# Fitting a nanobody to the helical face of an acyl carrier protein

A surface that mixes exposed hydrocarbon with charged groups asks a binder to cover the former without stripping water from the latter and leaving them unpartnered. The acyl carrier protein of *Nocardioides glacieisoli* poses this problem at a largely helical site, where leucines and an isoleucine lie beside an arginine and several acidic residues. All structures and binding outcomes described here are computed predictions, untested by experiment.

Target sequence: MRPSLTTAGAVPGARLDSALGRDQKSPARKGTSPMDEFLQFVAEIFEVDVSAISPDTRYGEIPEWDSLMHLRLIGEIEERYEVELPLDDASDIQTLRDFYALTQA

Starting nanobody sequence: QVQLQESGGGLVQAGGSLRLSCAASGTRVRDVVMGWYRQAPGKERELVAGILRSGNTVYADSVKSRFTISRDNAKNTVYLQMNSLKPEDTAVYYCAAIEAGRPGGDYWGQGTQVTVSS

The two are predicted to dock like this:
């Protein structure tokens, strides 16, 4: 049986299927900052409500951001922002703000 | 449908080397993020090494300088060269493929056992 990254842990919190709704694929909010758009994108990858994360959220701070998700997050950011993240020193990345900053190179 | 098949595991003495292979079908290894994970008894599965679509690599600190991930796009295969093996490297090693931009785009192999004896 293959393990999957699809299910949130036992921690109570916003789940994607309850918080965001699947029929809301159009993020038509005006005035949303690029950081807010980044966080919404990350929240969709983690399958959490965006209120569960912030620019200061750290690797391992929430159960959804573990080592299984870490590589997926890198790949999804590279695809979305069309960049190559310079991750030879992944220990230098501590927060979502750090990841966002790398997309701006 | 993406399928991954690992091979190359086995029993090796400490200080030895093994090369794991992960043959992929249903996707091209150059189009996805590929990774090696491992799970020792009683422990959570952890990232060992990854290779991004760009070809850039990521390693866990515990395996840096000893392990090398590589990709052969023509054979659609990813490798993990493991040198200077230690008993703490004993685990089931899993290959993973991650199709970015796709919900539920994570795929796993069946795992291959690596056992390092002292």

Residues are numbered sequentially along each chain, without an antibody scheme. Initially, the binder's framework residues Tyr37, Arg45, Leu47 and Trp108 gather around target Leu68 and Leu71. Among its binding loops, CDR1 meets target Leu71, CDR2 reaches Ile74 and nearby glutamates, and CDR3 lies over Arg72 and Glu76. Each design is built from and compared with the best so far, called the reference.

## 1. Arg53Lys + Ile98Met

Binder Arg53 in CDR2 forms a salt bridge with target Glu79, while Ile98 in CDR3 rests against target Leu71 and Arg72. For binding, the paired substitutions are predicted to be inconsequential, and the starting design remains the reference.

The nanobody adopts a different pose, in which Lys53 has no stable partner and Met98 meets target Leu68, Met69 and Arg72. New packing may offset the lost salt bridge.

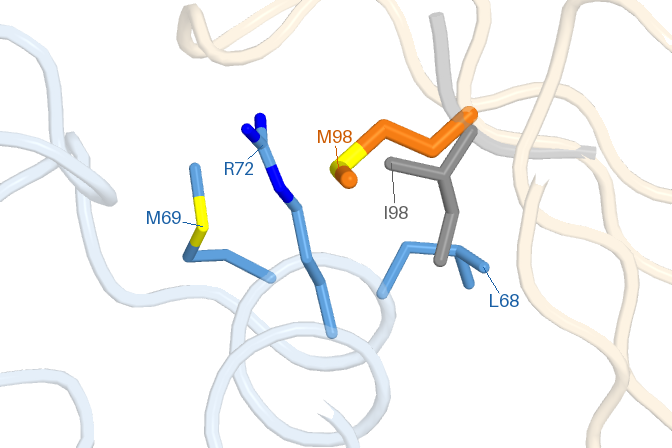
Ile98Met beside target Leu68, Met69 and Arg72, with the old binder overlaid on the new pose (old side chain gray, new orange, target blue). Dashes in these pictures mark polar contacts in a single prediction; the discussion ignores those that don't recur across predictions.

## 2. Gly101Glu

The backbone of Gly101 in CDR3 hydrogen-bonds to target Glu76. Against the reference, Gly101Glu likely loses on predicted binding and is discarded.

No reliable pose emerges. Repulsion from the target's glutamate is a plausible cause, though there are no contacts to confirm it.

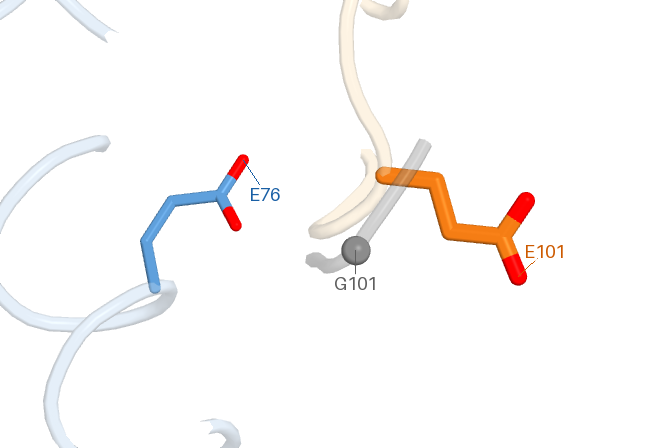
Gly101Glu with target Glu76.

## 3. Val58Leu

Val58 in CDR2 only grazes target Leu87. The Val58Leu variant's modelled grip is tighter than before, and it becomes the reference.

Leu58 packs against target Ile74 and Ala90. Its additional carbon probably brings it within reach of nonpolar surface that valine leaves uncovered.

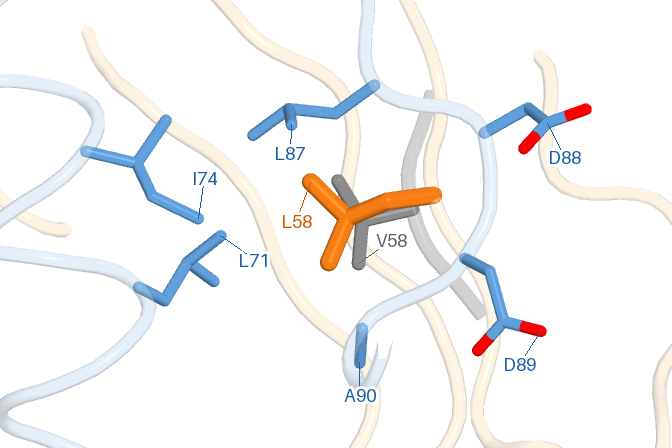
Val58Leu among target Leu71, Ile74, Leu87 and Ala90.

## 4. Leu58Phe

Binder Leu58 now sits against target Ile74 and Ala90. Replacing it with phenylalanine is predicted to harm binding, so leucine stays.

Phe58 still finds hydrophobic partners in target Leu71, Ile74 and Leu87, but no longer packs against Ala90. A broad, rigid ring may fit this surface less well than a branched aliphatic chain.

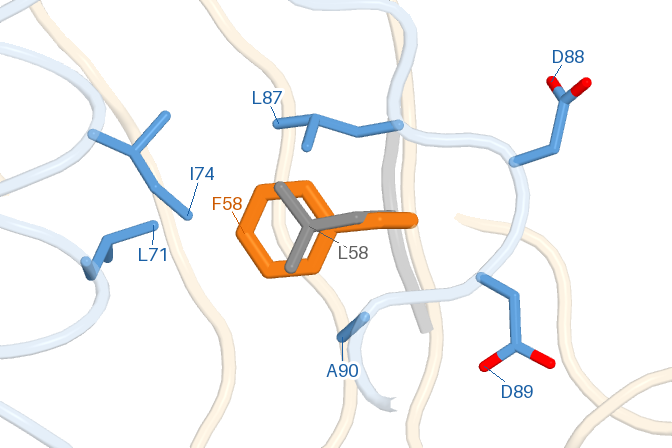
Leu58Phe among target Leu71, Ile74, Leu87 and Ala90.

## 5. Gly50Phe

Gly50 in CDR2 makes marginal contact with target Leu71. Against the reference, Gly50Phe is expected to lose heavily on binding and is dropped.

The variant cannot be placed on the target with confidence. Glycine probably allows a close approach that a bulky ring obstructs.

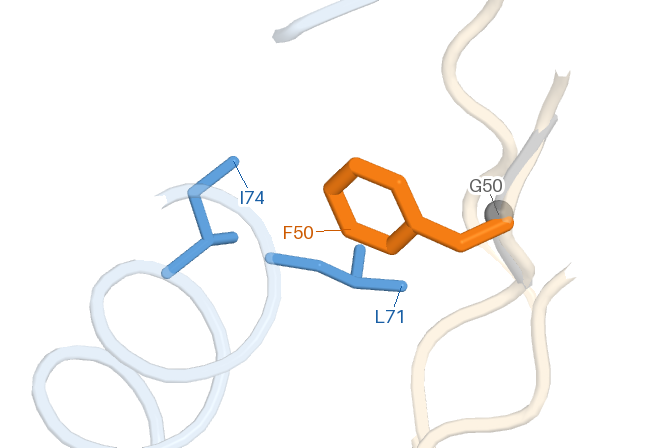
Gly50Phe overlaid on the earlier design's pose, with target Leu71 and Ile74.

## 6. Pro103Ile

Pro103 in CDR3 brushes target Glu47. The Pro103Ile variant's computed grip is looser than before, and proline is retained.

Ile103 makes no persistent contact, and so small a change in contacts does not explain the loss. An altered loop conformation is one possibility.

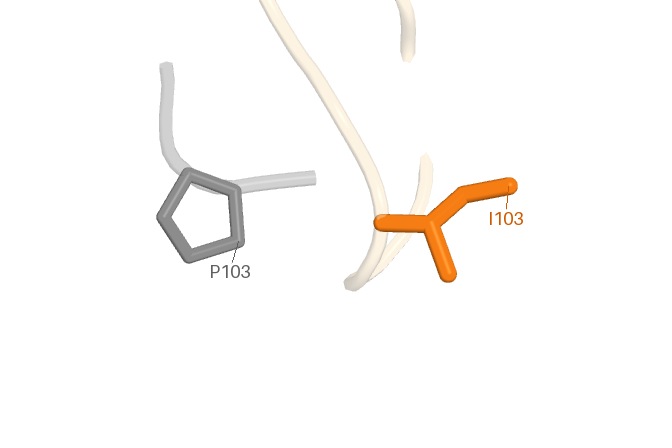
Pro103Ile with the old binder overlaid on the new pose and no target residue near enough to draw.

## 7. Asn56Ser + Leu58Ile

In CDR2, Asn56 hydrogen-bonds to the backbone of target Leu85, and Leu58 contacts target Ile74 and Ala90. The pair is predicted to have little consequence for binding and is not adopted.

Ser56 only skims target Leu85, and Ile58 lightly touches target His70, Leu71 and Ile74. These lighter contacts do not account for the tie, although isoleucine does preserve leucine's size and aliphatic character.

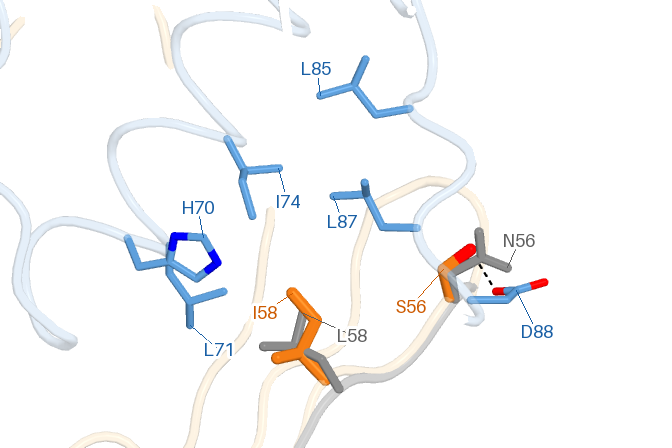
Asn56Ser + Leu58Ile near target His70, Leu71, Ile74 and Leu85, with the old binder overlaid on the new pose.

## 8. Ser54Asp + Leu58Val

Ser54 in CDR2 lies against target Glu84, and binder Leu58 against target Ile74 and Ala90. Against the reference, this pair likely loses on predicted binding, and neither substitution is kept.

Asp54 places a negative charge close to target Glu78 and Glu84, while Val58 contacts target Leu87 and Asp89. Binder Tyr37 trades a hydrogen bond to the target backbone at Ser67 for one at Leu68. Repulsion may contribute, but the return to valine undoes an earlier gain and could itself explain the loss.

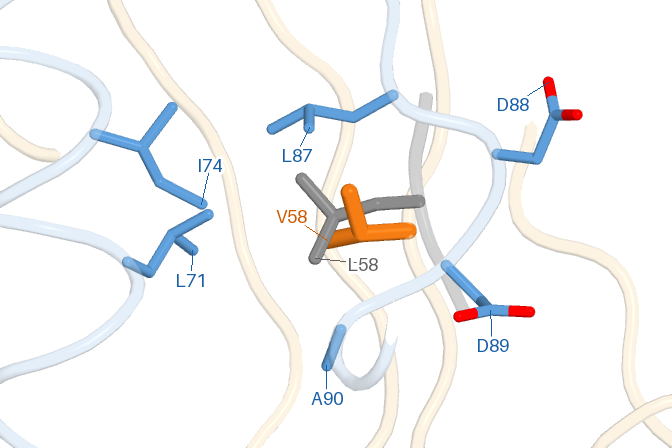
Leu58Val among target Ile74, Leu87, Asp89 and Ala90.

## 9. Ala100Leu

Ala100 in CDR3 rests on target Glu76. The Ala100Leu variant's predicted grip is much tighter than before, and Leu100 joins Leu58 in the reference.

Leu100 spans target Gly75, Glu76 and Glu79, and binder Lys64 gains a hydrogen bond to the backbone of target Asp88. Glycine leaves a hollow on a helix, and glutamates have nonpolar stems, so leucine probably finds a hydrophobic seat within this acidic stretch.

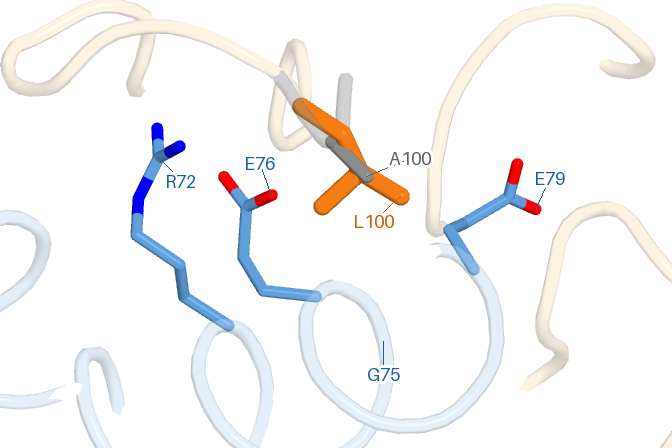
Ala100Leu with target Arg72, Gly75, Glu76 and Glu79.

## 10. Leu52Phe + Thr57Ile

In CDR2, Leu52 contacts target Ile74 and Glu78, whereas Thr57 scarcely reaches target Leu87. For binding, the pair is predicted to be beneficial, and both substitutions are carried forward.

Phe52 covers target Leu71, Ile74, Gly75 and Leu87, while Ile57 remains peripheral. Binder Leu47 and Asn56 gain packing against target Leu71 and Leu87, respectively. Binder Leu58 loses packing against target Leu71, and binder Gly105 loses a backbone hydrogen bond to target Arg72. The ring's nonpolar coverage is a plausible explanation, but neither substitution is tested alone.

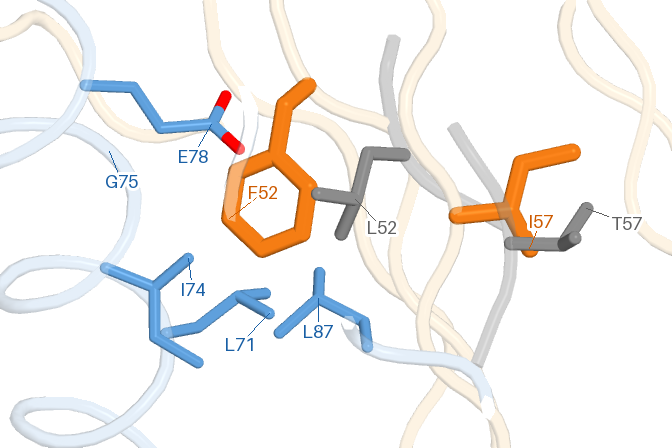
Leu52Phe + Thr57Ile with target Leu71, Ile74, Gly75, Glu78 and Leu87.

## 11. Met34Phe

Met34 in CDR1 has only glancing contact with target Leu71. Met34Phe likely ties with the reference on predicted binding, so methionine stays.

Phe34 is equally marginal, suggesting that this side chain contributes little to the interface.

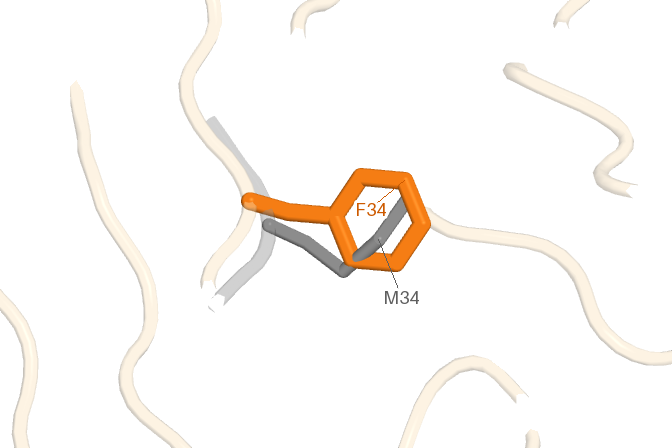
Met34Phe, with no target residue close enough to show.

## 12. Gly101Tyr + Pro103Ser

Binder Gly101 hydrogen-bonds through its backbone to target Glu76, and binder Pro103 now rests against target Leu16 and Glu47. The variant's modelled grip is about as tight as before, and the reference stands.

The pose shifts, and Tyr101 keeps the backbone bond while Ser103 has no lasting contact. Binder Gly105 regains its bond to target Arg72, perhaps compensating for the lost packing. Position 101 evidently can accommodate a large side chain.

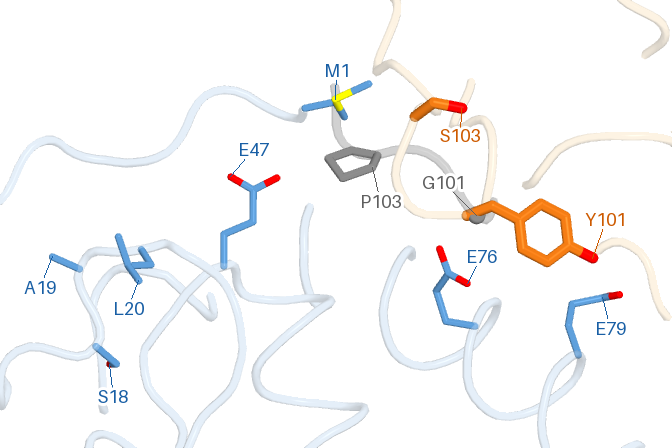
Gly101Tyr + Pro103Ser with target residues including Leu20, Glu47, Glu76 and Glu79.

## 13. Val33Ile + Arg53Ser

Val33 in CDR1 contacts target Leu71, and binder Arg53 lies along target Glu79, forming a salt bridge. The pair is predicted to be harmful to binding and is set aside.

Ile33 still meets Leu71, but Ser53 has no stable partner, and binder Ser54 loses a hydrogen bond to target Glu78. These polar losses may matter. However, design 1 loses the salt bridge without a net penalty, and crowding by isoleucine cannot be excluded.

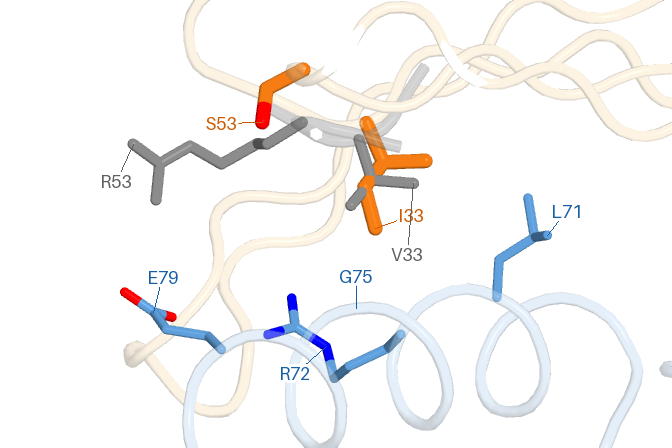
Val33Ile + Arg53Ser with target Leu71, Arg72, Gly75 and Glu79.

## 14. Ser54Gly

Binder Ser54 hydrogen-bonds to target Glu78. Against the reference, Ser54Gly is expected to tie on binding, and serine remains.

Gly54 makes no consistent contact. The serine's bond therefore seems dispensable, perhaps because water satisfies the carboxylate about as well.

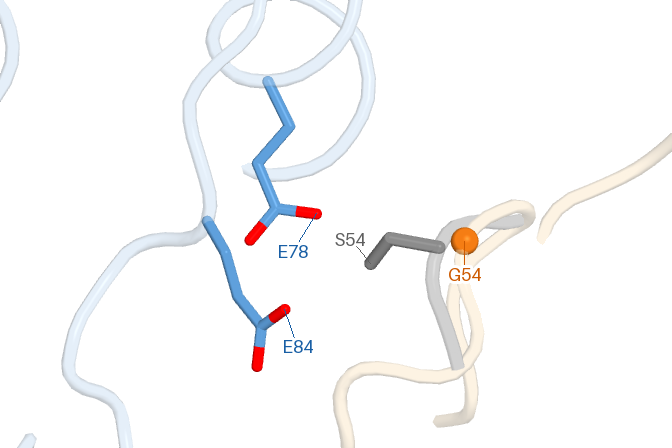
Ser54Gly beside target Glu78 and Glu84.

## 15. Glu99Gly + Gly101Arg

In CDR3, the backbones of Glu99 and Gly101 hydrogen-bond to target Arg72 and Glu76, respectively. The variant's computed grip is essentially unchanged, and neither substitution is taken up.

Both bonds persist, as main-chain interactions can when side chains change. Tolerance of arginine and tyrosine at position 101, albeit in paired designs, suggests that glutamate's difficulty there is its charge.

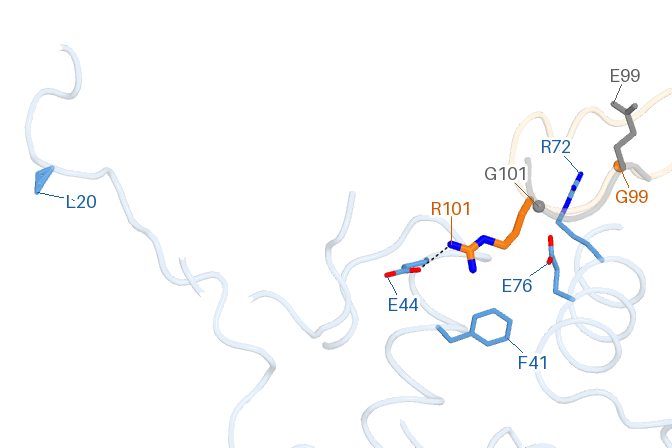
Glu99Gly + Gly101Arg with target Leu20, Phe41, Glu44, Arg72 and Glu76.

## 16. Ile98Leu

Binder Ile98 now lies against target Leu68, Leu71 and Arg72. For binding, Ile98Leu is predicted to be inconsequential, and isoleucine is kept.

Leu98 touches the same residues, so this patch appears indifferent to where the side chain branches.

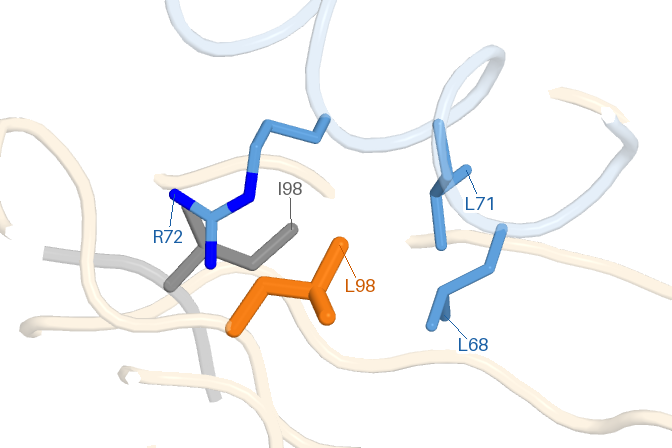
Ile98Leu against target Leu68, Leu71 and Arg72.

## What the predictions favor

The best design is design 10, which carries Leu52Phe + Thr57Ile + Val58Leu + Ala100Leu. Its interface is modelled with confidence, and its predicted binding is far better than that of the starting nanobody.

Final sequence: QVQLQESGGGLVQAGGSLRLSCAASGTRVRDVVMGWYRQAPGKERELVAGIFRSGNILYADSVKSRFTISRDNAKNTVYLQMNSLKPEDTAVYYCAAIELGRPGGDYWGQGTQVTVSS

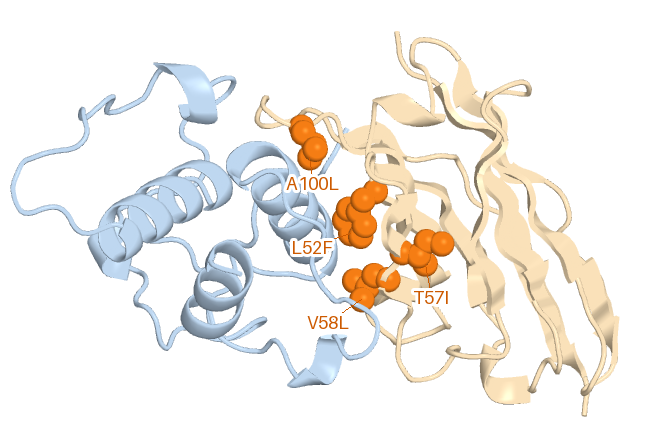
The whole final complex, with the target pale blue, the binder pale orange and side chains that differ from the start as orange spheres.

The predictions favor nonpolar side chains sized to the target's helical face. Binder Val33, Tyr37, Leu47, Ile98 and Trp108 cover the patch formed by target Leu68 and Leu71, with leucine serving equally at 98. The clearest gain comes from leucine at binder position 100, over target Gly75 and its neighbouring glutamates. Position 58 favors leucine over valine or phenylalanine, with isoleucine tolerated in a paired design. Phenylalanine at 52 is favored together with isoleucine at 57.

Around this core, binder Arg53 and Asp106 pair with target Glu79 and Arg72, although neither bridge is tested in isolation. Binder positions 99 and 101 bond through the backbone and allow some variety, and the hydrogen bonds from 54 and 56 appear expendable. The predictions argue against bulk at binder position 50, isoleucine at 103, the combination Val33Ile + Arg53Ser, and added negative charge beside the target's glutamates, at binder position 101 and possibly at 54.